The target was a DUF2500 domain-containing protein from an Erysipelotrichia bacterium.

Target sequence: MVILKGVKEKRNNDKAEILKRYGTVISKRFFVRSFTTYYVTFELDNSERKEFRVSAEKYGLLVENDYGLLTFQGTRFMSFERIK

Starting nanobody, numbered sequentially: QVQLQESGGGLVQAGGSLRLSCAASGGTFPFDDMGWFRQAPGKEREFVAASALVIRLTYYADSVRGRFTISRDNAKNTVYLEMNSLKPEDTAVYYCAADDDSYVDSGIGEPIIFWGQGTQVTVSS

Here is the predicted structure of the unmutated complex.
Amino acid sequence: MVILKGVKEKRNNDKAEILKRYGTVISKRFFVRSFTTYYVTFELDNSERKEFRVSAEKYGLLVENDYGLLTFQGTRFMSFERIK
Amino acid sequence: QVQLQESGGGLVQAGGSLRLSCAASGGTFPFDDMGWFRQAPGKEREFVAASALVIRLTYYADSVRGRFTISRDNAKNTVYLEMNSLKPEDTAVYYCAADDDSYVDSGIGEPIIFWGQGTQVTVSS
């Protein structure tokens, strides 16, 4: 049985614990091939930096230096509640 | 369920112009990425043009750059392709496409590209 990379990542994320960490948006980037893929990098309260793929909607809402509560599950971005 | 409906195709002489329209209905709007692909007989479907709303970027295949213009009317959930200086090699079925990336943040669902039924563009010599 051959498992595609995206299917395996989804399965791993579905098993992962949902975590909440305070963090700051430190950079944003996009990649264009035919359509556009969006990424946001956060620096967490433990100084760890994590990049997440996000939807276009979230990419448009997140601004560098926004500080708030990041919710994620494995490699999957879920939400960001801006504090300041 | 999302439906994309193209219109505006037809027969035109080389050097002429056409404007294609693609109206989206039946879903959560607006889509960030909407665009156009085309397929000539015996060839693979190829990218033509796309519009990304959130970064306000339009981008084109090299073969159409400078001749084609993509635009959008977000109030109507419609994307347009203005095709100028048409050449016989532009002859193809043109497909509208929309990228639904809502699954990225939700963890539910799969990557989905919605496709229209296609509209024929024929450019005579």
């Amino acid at each position: 049985m051959v498992i595609l990379k995206g299917v395996k990542e989804k399965r791993n994320n579905d098993k992962a614990e949902i975590l909440k960490r305070y963090g700051t948006v430190i950079s944003k980037r996009f990649f264009v091939r035919s359509f556009t893929t969006y990424y946001v990098t956060f620096e967490l309260d433990n100084s760890e930096r994590k990049e997440f793929r996000v939807s276009a909607e979230k990419y448009g809402l997140l601004v560098e230096n926004d500080y708030g509560l990041l919710t994620f599950q494995g490699t999957r971005f879920m939400s960001f509640e801006r504090i300041k | 369920q999302v439906q994309l409906q193209e219109s505006g195709g037809g027969l035109v002489q080389a050097g002429g112009s056409l404007r294609l329209s693609c109206a989206a209905s039946g879903g959560t709007f607006p889509f960030d990425d909407m665009g156009w692909f085309r397929q000539a007989p015996g060839k693979e479907r190829e990218f033509v043009a796309a519009s990304a709303l959130v970064i306000r970027l339009t981008y084109y295949a090299d073969s159409v750059r400078g001749r084609f213009t993509i635009s959008r009317d977000n109030a109507k959930n419609t994307v347009y392709l203005e095709m100028n200086s048409l050449k016989p090699e532009d002859t193809a079925v043109y497909y509208c496409a929309a990228d639904d990336d809502s699954y990225v943040d939700s963890g539910i669902g799969e990557p989905i590209i919605f496709w229209g039924q296609g509209t024929q563009v024929t450019v005579s010599s």

Every structure and outcome described here was computed, and none was measured.

The first mutant, Y103P with V104Y in CDR3, underperformed the starting design in silico. Proline could not replace the hydrogen bond from Y103 to target R53, and Y104 touched R53 without keeping valine's contacts with target V54 and S55. Binder D105 also lost its salt bridge to target K58. Both edits were discarded.

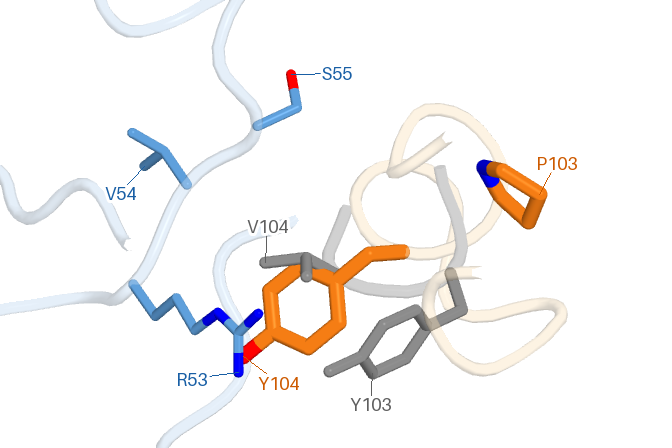
V104Y and Y103P near target R53, V54 and S55, with old side chains gray, new ones orange and target residues blue. In every panel, a dashed line is a polar contact in that particular model; some don't hold up in repeat predictions, and the text doesn't count them.

D33N with I108G gave a predicted gain and became the current lead. In CDR1, N33 stayed against target F35 and T36 and kept the hydrogen bond to the T36 backbone, though not to its side chain. I108 had made no lasting contact, whereas G108 brushed target R76 and neighbouring G107 hydrogen-bonded to it. Removing a charge at 33 or freeing the CDR3 backbone may have helped.

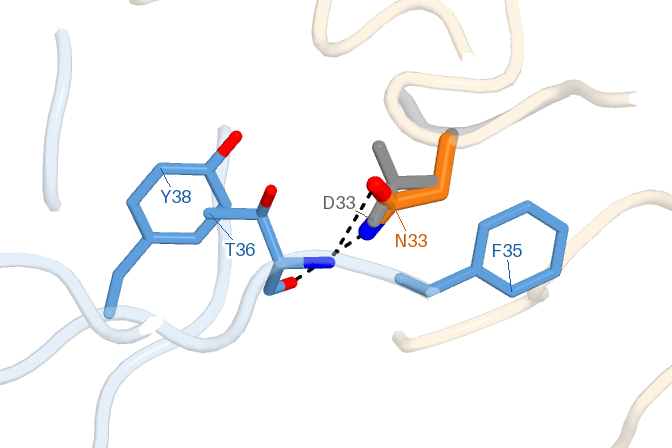
D33N beside target F35, T36 and Y38.

D99R, Y103W and V104A together outperformed the current lead in silico. R99 retained the contact with target F35 and added hydrogen bonds to the T36 backbone and T37, plausibly through its longer reach. W103 traded a hydrogen bond to target R53 for packing against T37 and R53, while the smaller A104 bonded to R53 through its backbone. Binder D105 regained its salt bridge. All three edits were carried forward, their individual contributions unresolved.

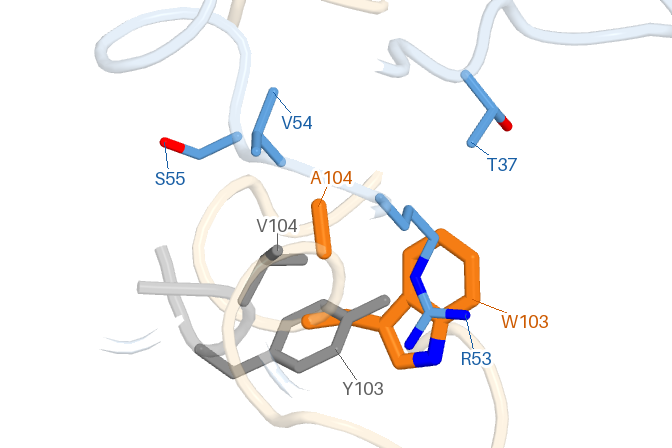
V104A and Y103W with target T37, R53, V54 and S55.

Combining N33D with D105E produced a large predicted loss. D33 reproduced the asparagine's contacts, but binder R99 lost its bond to target T37. The longer E105 still paired with target K58 but no longer bonded to the S55 backbone.

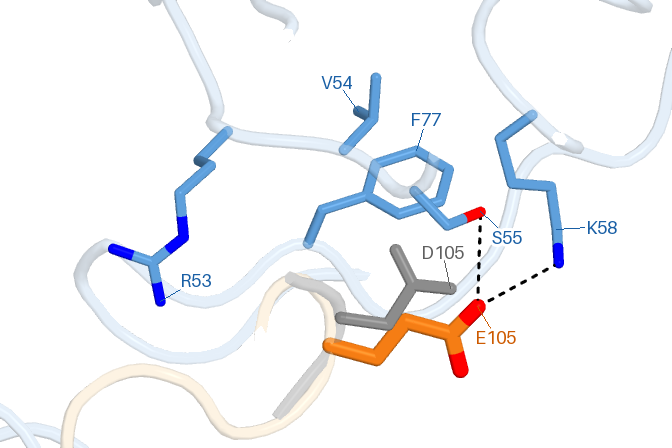
D105E near target S55 and K58.

Y59H with S106D was computed to be about neutral and was not retained. In CDR2, histidine preserved the contacts with target V32 and S34 but lacked tyrosine's hydrogen bonds to T36. D106 kept the backbone bond to target R76 and added contact with K10, possibly in compensation.

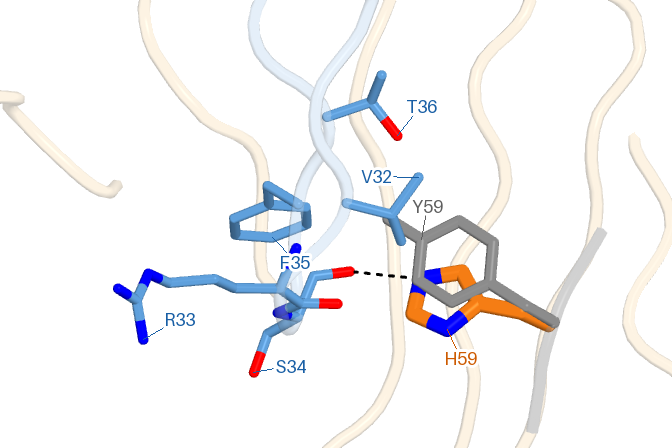
Y59H alongside target V32, S34 and T36.

The I55L and I113Q pair was predicted to destabilize the complex. I55 had rested against target F30, Y38 and Y59, whereas leucine missed the last of these. Q113 still met target F35, although a polar amide probably suits that ring less well than isoleucine.

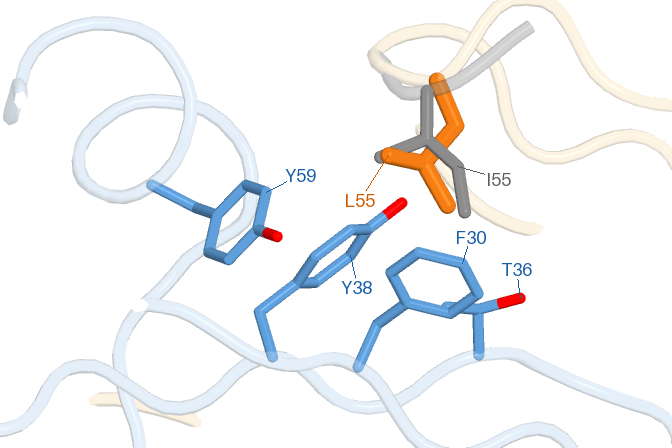
I55L among target F30, Y38 and Y59.

N33D with G108D was computed to be strongly unfavorable. Where glycine had only grazed the target, D108 formed a salt bridge with R76 and a hydrogen bond with N13. D33 added a bond to target T36. However, binder R99 again lost target T37, and A104 lost its bond to target R53, so the new contacts came at a cost elsewhere.

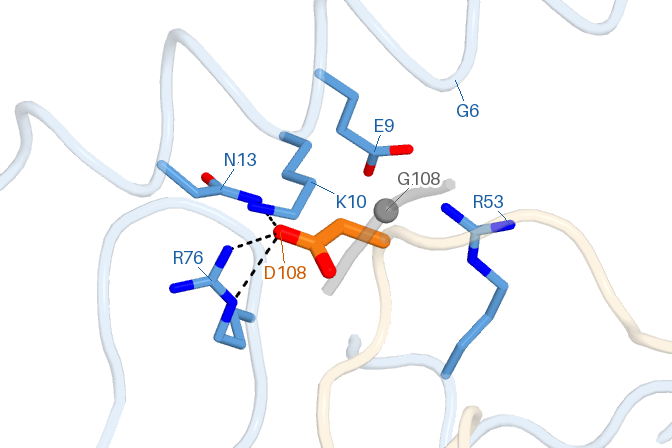
G108D near target E9, K10, N13 and R76.

A large predicted loss followed V54G, R99K and D105A. No reliable binding mode emerged, leaving the new contacts unknown. The edits removed the valine lying against target Y38 and A56, altered the hydrogen-bond donor to T36 and T37, and eliminated the charge that paired with K58.

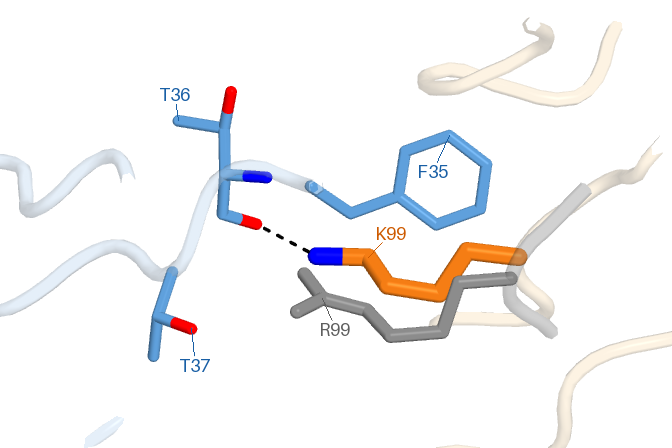
R99K with target F35, T36 and T37.

L57A with A98T left predicted binding essentially unchanged, and the current lead stood. L57 had only skimmed target F30 and V32, and A57 made no persistent contact. Position 98 remained marginal to target F35. Both positions appeared peripheral.

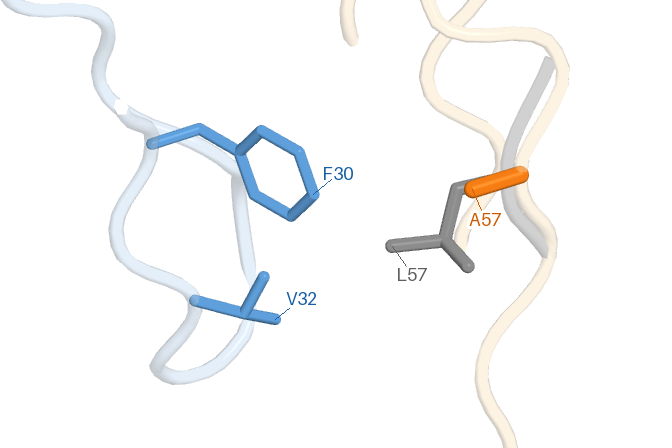
L57A near target F30 and V32.

The mutant carrying N33A and R99D underperformed markedly in silico. Both new residues still touched target F35, but neither hydrogen-bonded to the T36 backbone, and the bond to T37 vanished. Contact with the aromatic ring was apparently insufficient without these polar anchors.

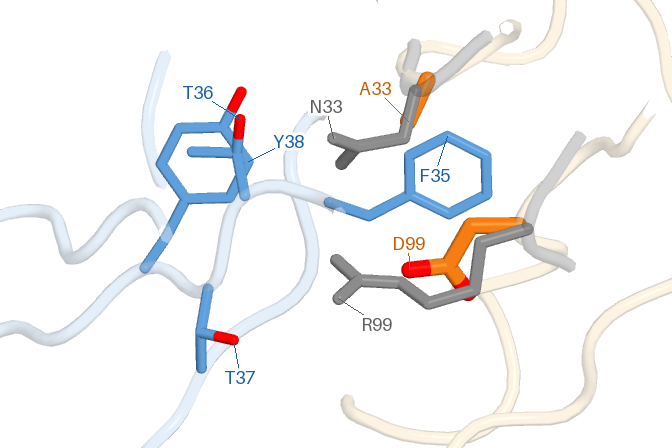
R99D and N33A beside target F35, T36 and T37.

N33R, R99D and G108T were predicted to destabilize the complex severely. R33 kept the bond to the target T36 backbone and reached Y38, but D99 lacked arginine's hydrogen bonds. T108 met target K10, while adjacent G109 lost its backbone pairing with target G6. Arginine at 33 thus did not stand in for arginine at 99 in this combination.

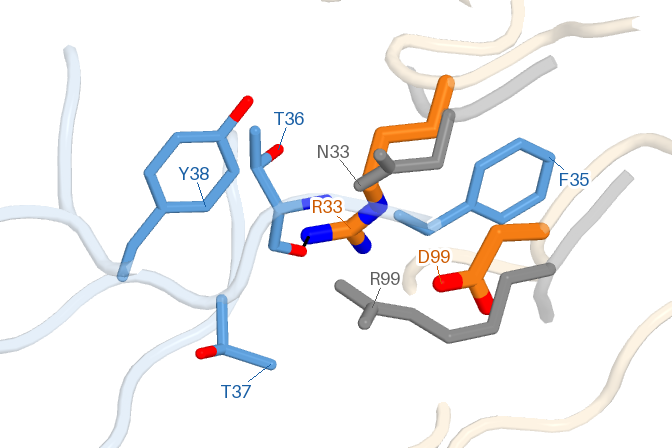
N33R and R99D with target F35, T36, T37 and Y38.

A50V, A52F and D105P were computed to be highly unfavorable, and the complex could not be modelled with confidence. The alanines had lain near target S34 and against T36, respectively, where larger side chains may not fit. Proline also removed the carboxylate that had engaged target S55 and K58.

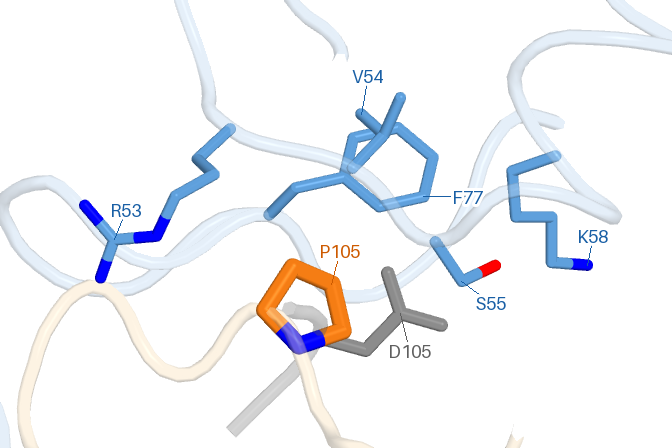
D105P near target S55 and K58.

For W103Y, A104V and I112E, the result was a predicted loss. Y103 did not sustain tryptophan's contacts with target T37 and R53. V104 touched more of the target strand but lacked the backbone bond to R53, and binder D105 lost its salt bridge. Position 112 had no stable target contact before or after.

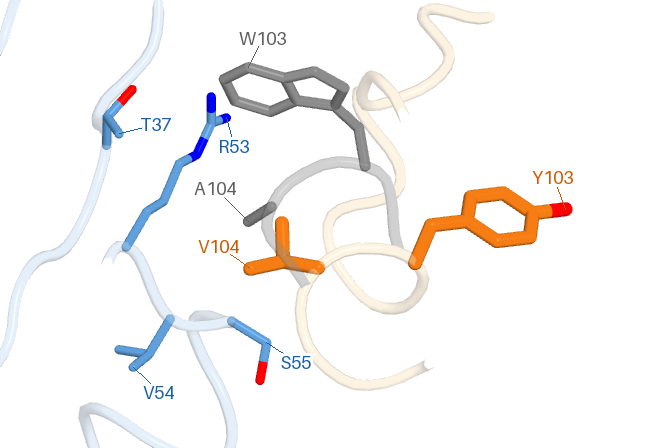
A104V and W103Y with target T37, R53, V54 and S55.

R99D, W103Y and G108Y also underperformed in silico. D99 gave up the hydrogen bonds to target T36 and T37, and Y103 again found no lasting partner. Despite its size, Y108 merely grazed target E9 and R76, offering little in return.

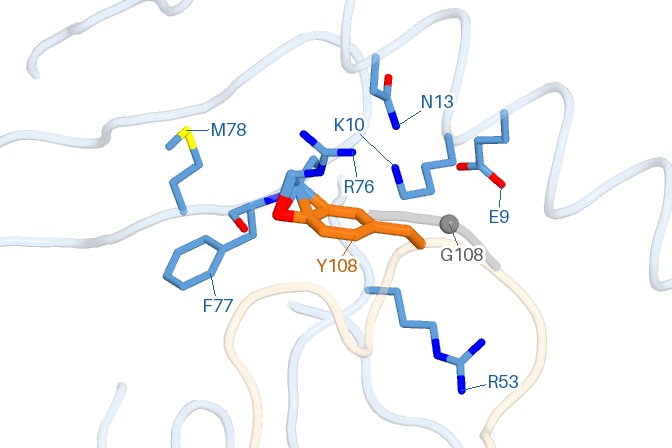
G108Y near target E9 and R76.

N33D with A97L incurred a large predicted loss. L97 contacted target F35 as alanine had, and D33 gained a bond to T36, so the edited residues' own contacts did not explain the result. As in the other N33D mutants, binder R99 lost target T37 and A52 lost target T36, suggesting that a carboxylate at 33 disturbed this region, perhaps by attracting the arginine.

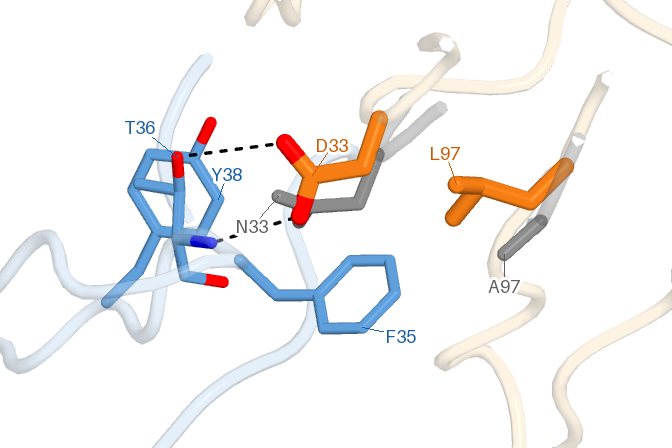
N33D and A97L beside target F35, T36 and Y38.

D105N with G109A was computed to be unfavorable. Although similar in size to aspartate, neutral N105 kept neither the salt bridge to target K58 nor the hydrogen bonds to S55. A109 lost glycine's backbone pairing with target G6, and binder E110 disengaged from target L4 and G6.

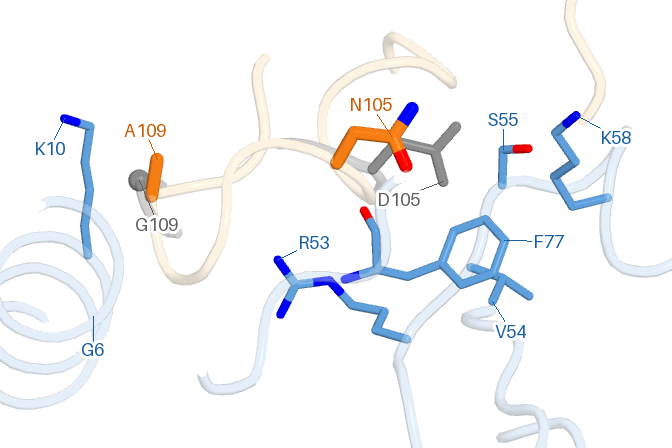
D105N and G109A with target G6, K10, S55 and K58.

Together, N33L, R99N and G109Q were predicted to destabilize the complex greatly. L33 had no side-chain donor for the target T36 backbone, and N99 was probably too short to replace arginine's bonds, leaving both in contact with F35 alone. Q109 lost the pairing with target G6.

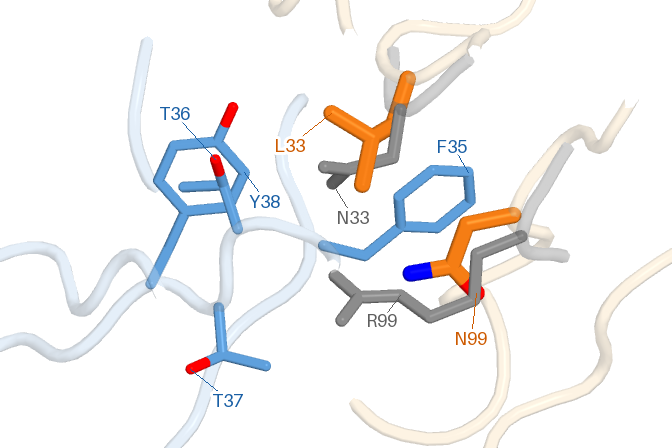
N33L and R99N near target F35, T36 and T37.

D105P, G108R and G109V gave a predicted loss. P105 lacked the polar bonds to target S55 and K58, and R108 found no steady partner in a region containing target K10 and R76, possibly through charge repulsion. V109 exchanged the backbone bond for packing against target G6, V7 and K10.

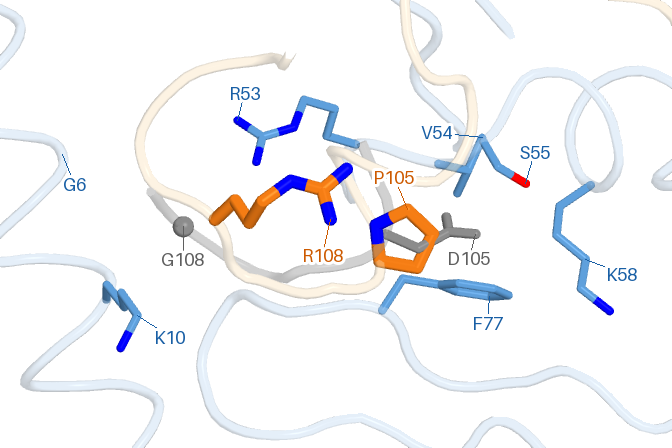
D105P and G108R with target K10, S55 and K58.

D32T, L57F and G109S underperformed severely in silico and yielded no dependable model of the complex. D32 had hydrogen-bonded to target Y38 and touched A56, L57 had been peripheral, and G109 had paired with target G6. The responsible edit could not be identified.

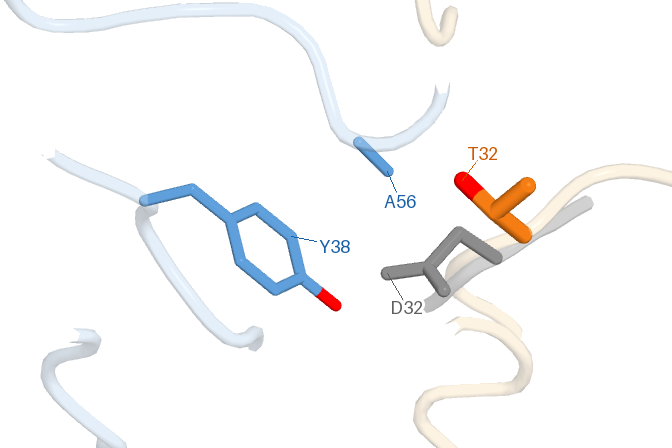
D32T beside target Y38 and A56.

The best design overall carried D33N, D99R, Y103W, V104A and I108G. It far outperformed the starting nanobody in silico, and its interface was predicted with confidence.

Final sequence: QVQLQESGGGLVQAGGSLRLSCAASGGTFPFDNMGWFRQAPGKEREFVAASALVIRLTYYADSVRGRFTISRDNAKNTVYLEMNSLKPEDTAVYYCAARDDSWADSGGGEPIIFWGQGTQVTVSS

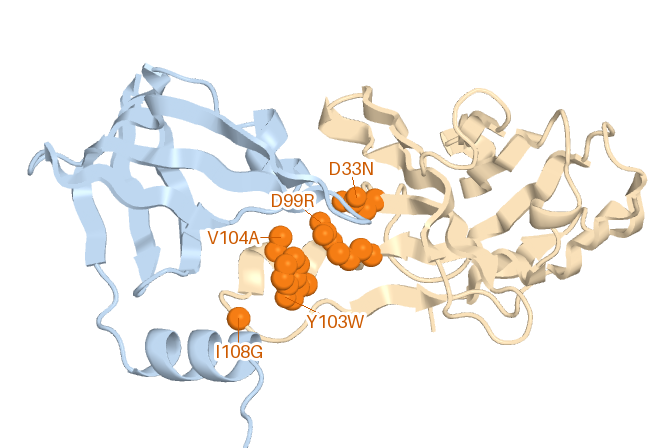
The final complex, with the target pale blue, the binder pale orange and side chains differing from the start shown as orange spheres.

The predictions favored a binder that surrounded target F35 with nonpolar surface, from F37, A97 and I113, while hydrogen-bonding to target T36 and T37 through N33 and the long side chain of R99. Binder D32, V54 and I55 covered target Y38, combining a hydrogen bond with aliphatic packing, and binder Y59 lay along target V32 and S34.

Around target R53 to K58, the models preferred a large aromatic residue at binder 103, a small one at 104 and a short acidic one at 105 to engage S55 and K58. Glycines at binder 108 and 109 probably helped the CDR3 backbone approach the target helix at G6 to N13.

Because edits were always combined, these preferences remain inferences. The predictions argued against a charged or nonpolar residue at binder 33, replacing R99 or D105, and adding bulk at 108 or 109, particularly when new contacts displaced existing backbone hydrogen bonds.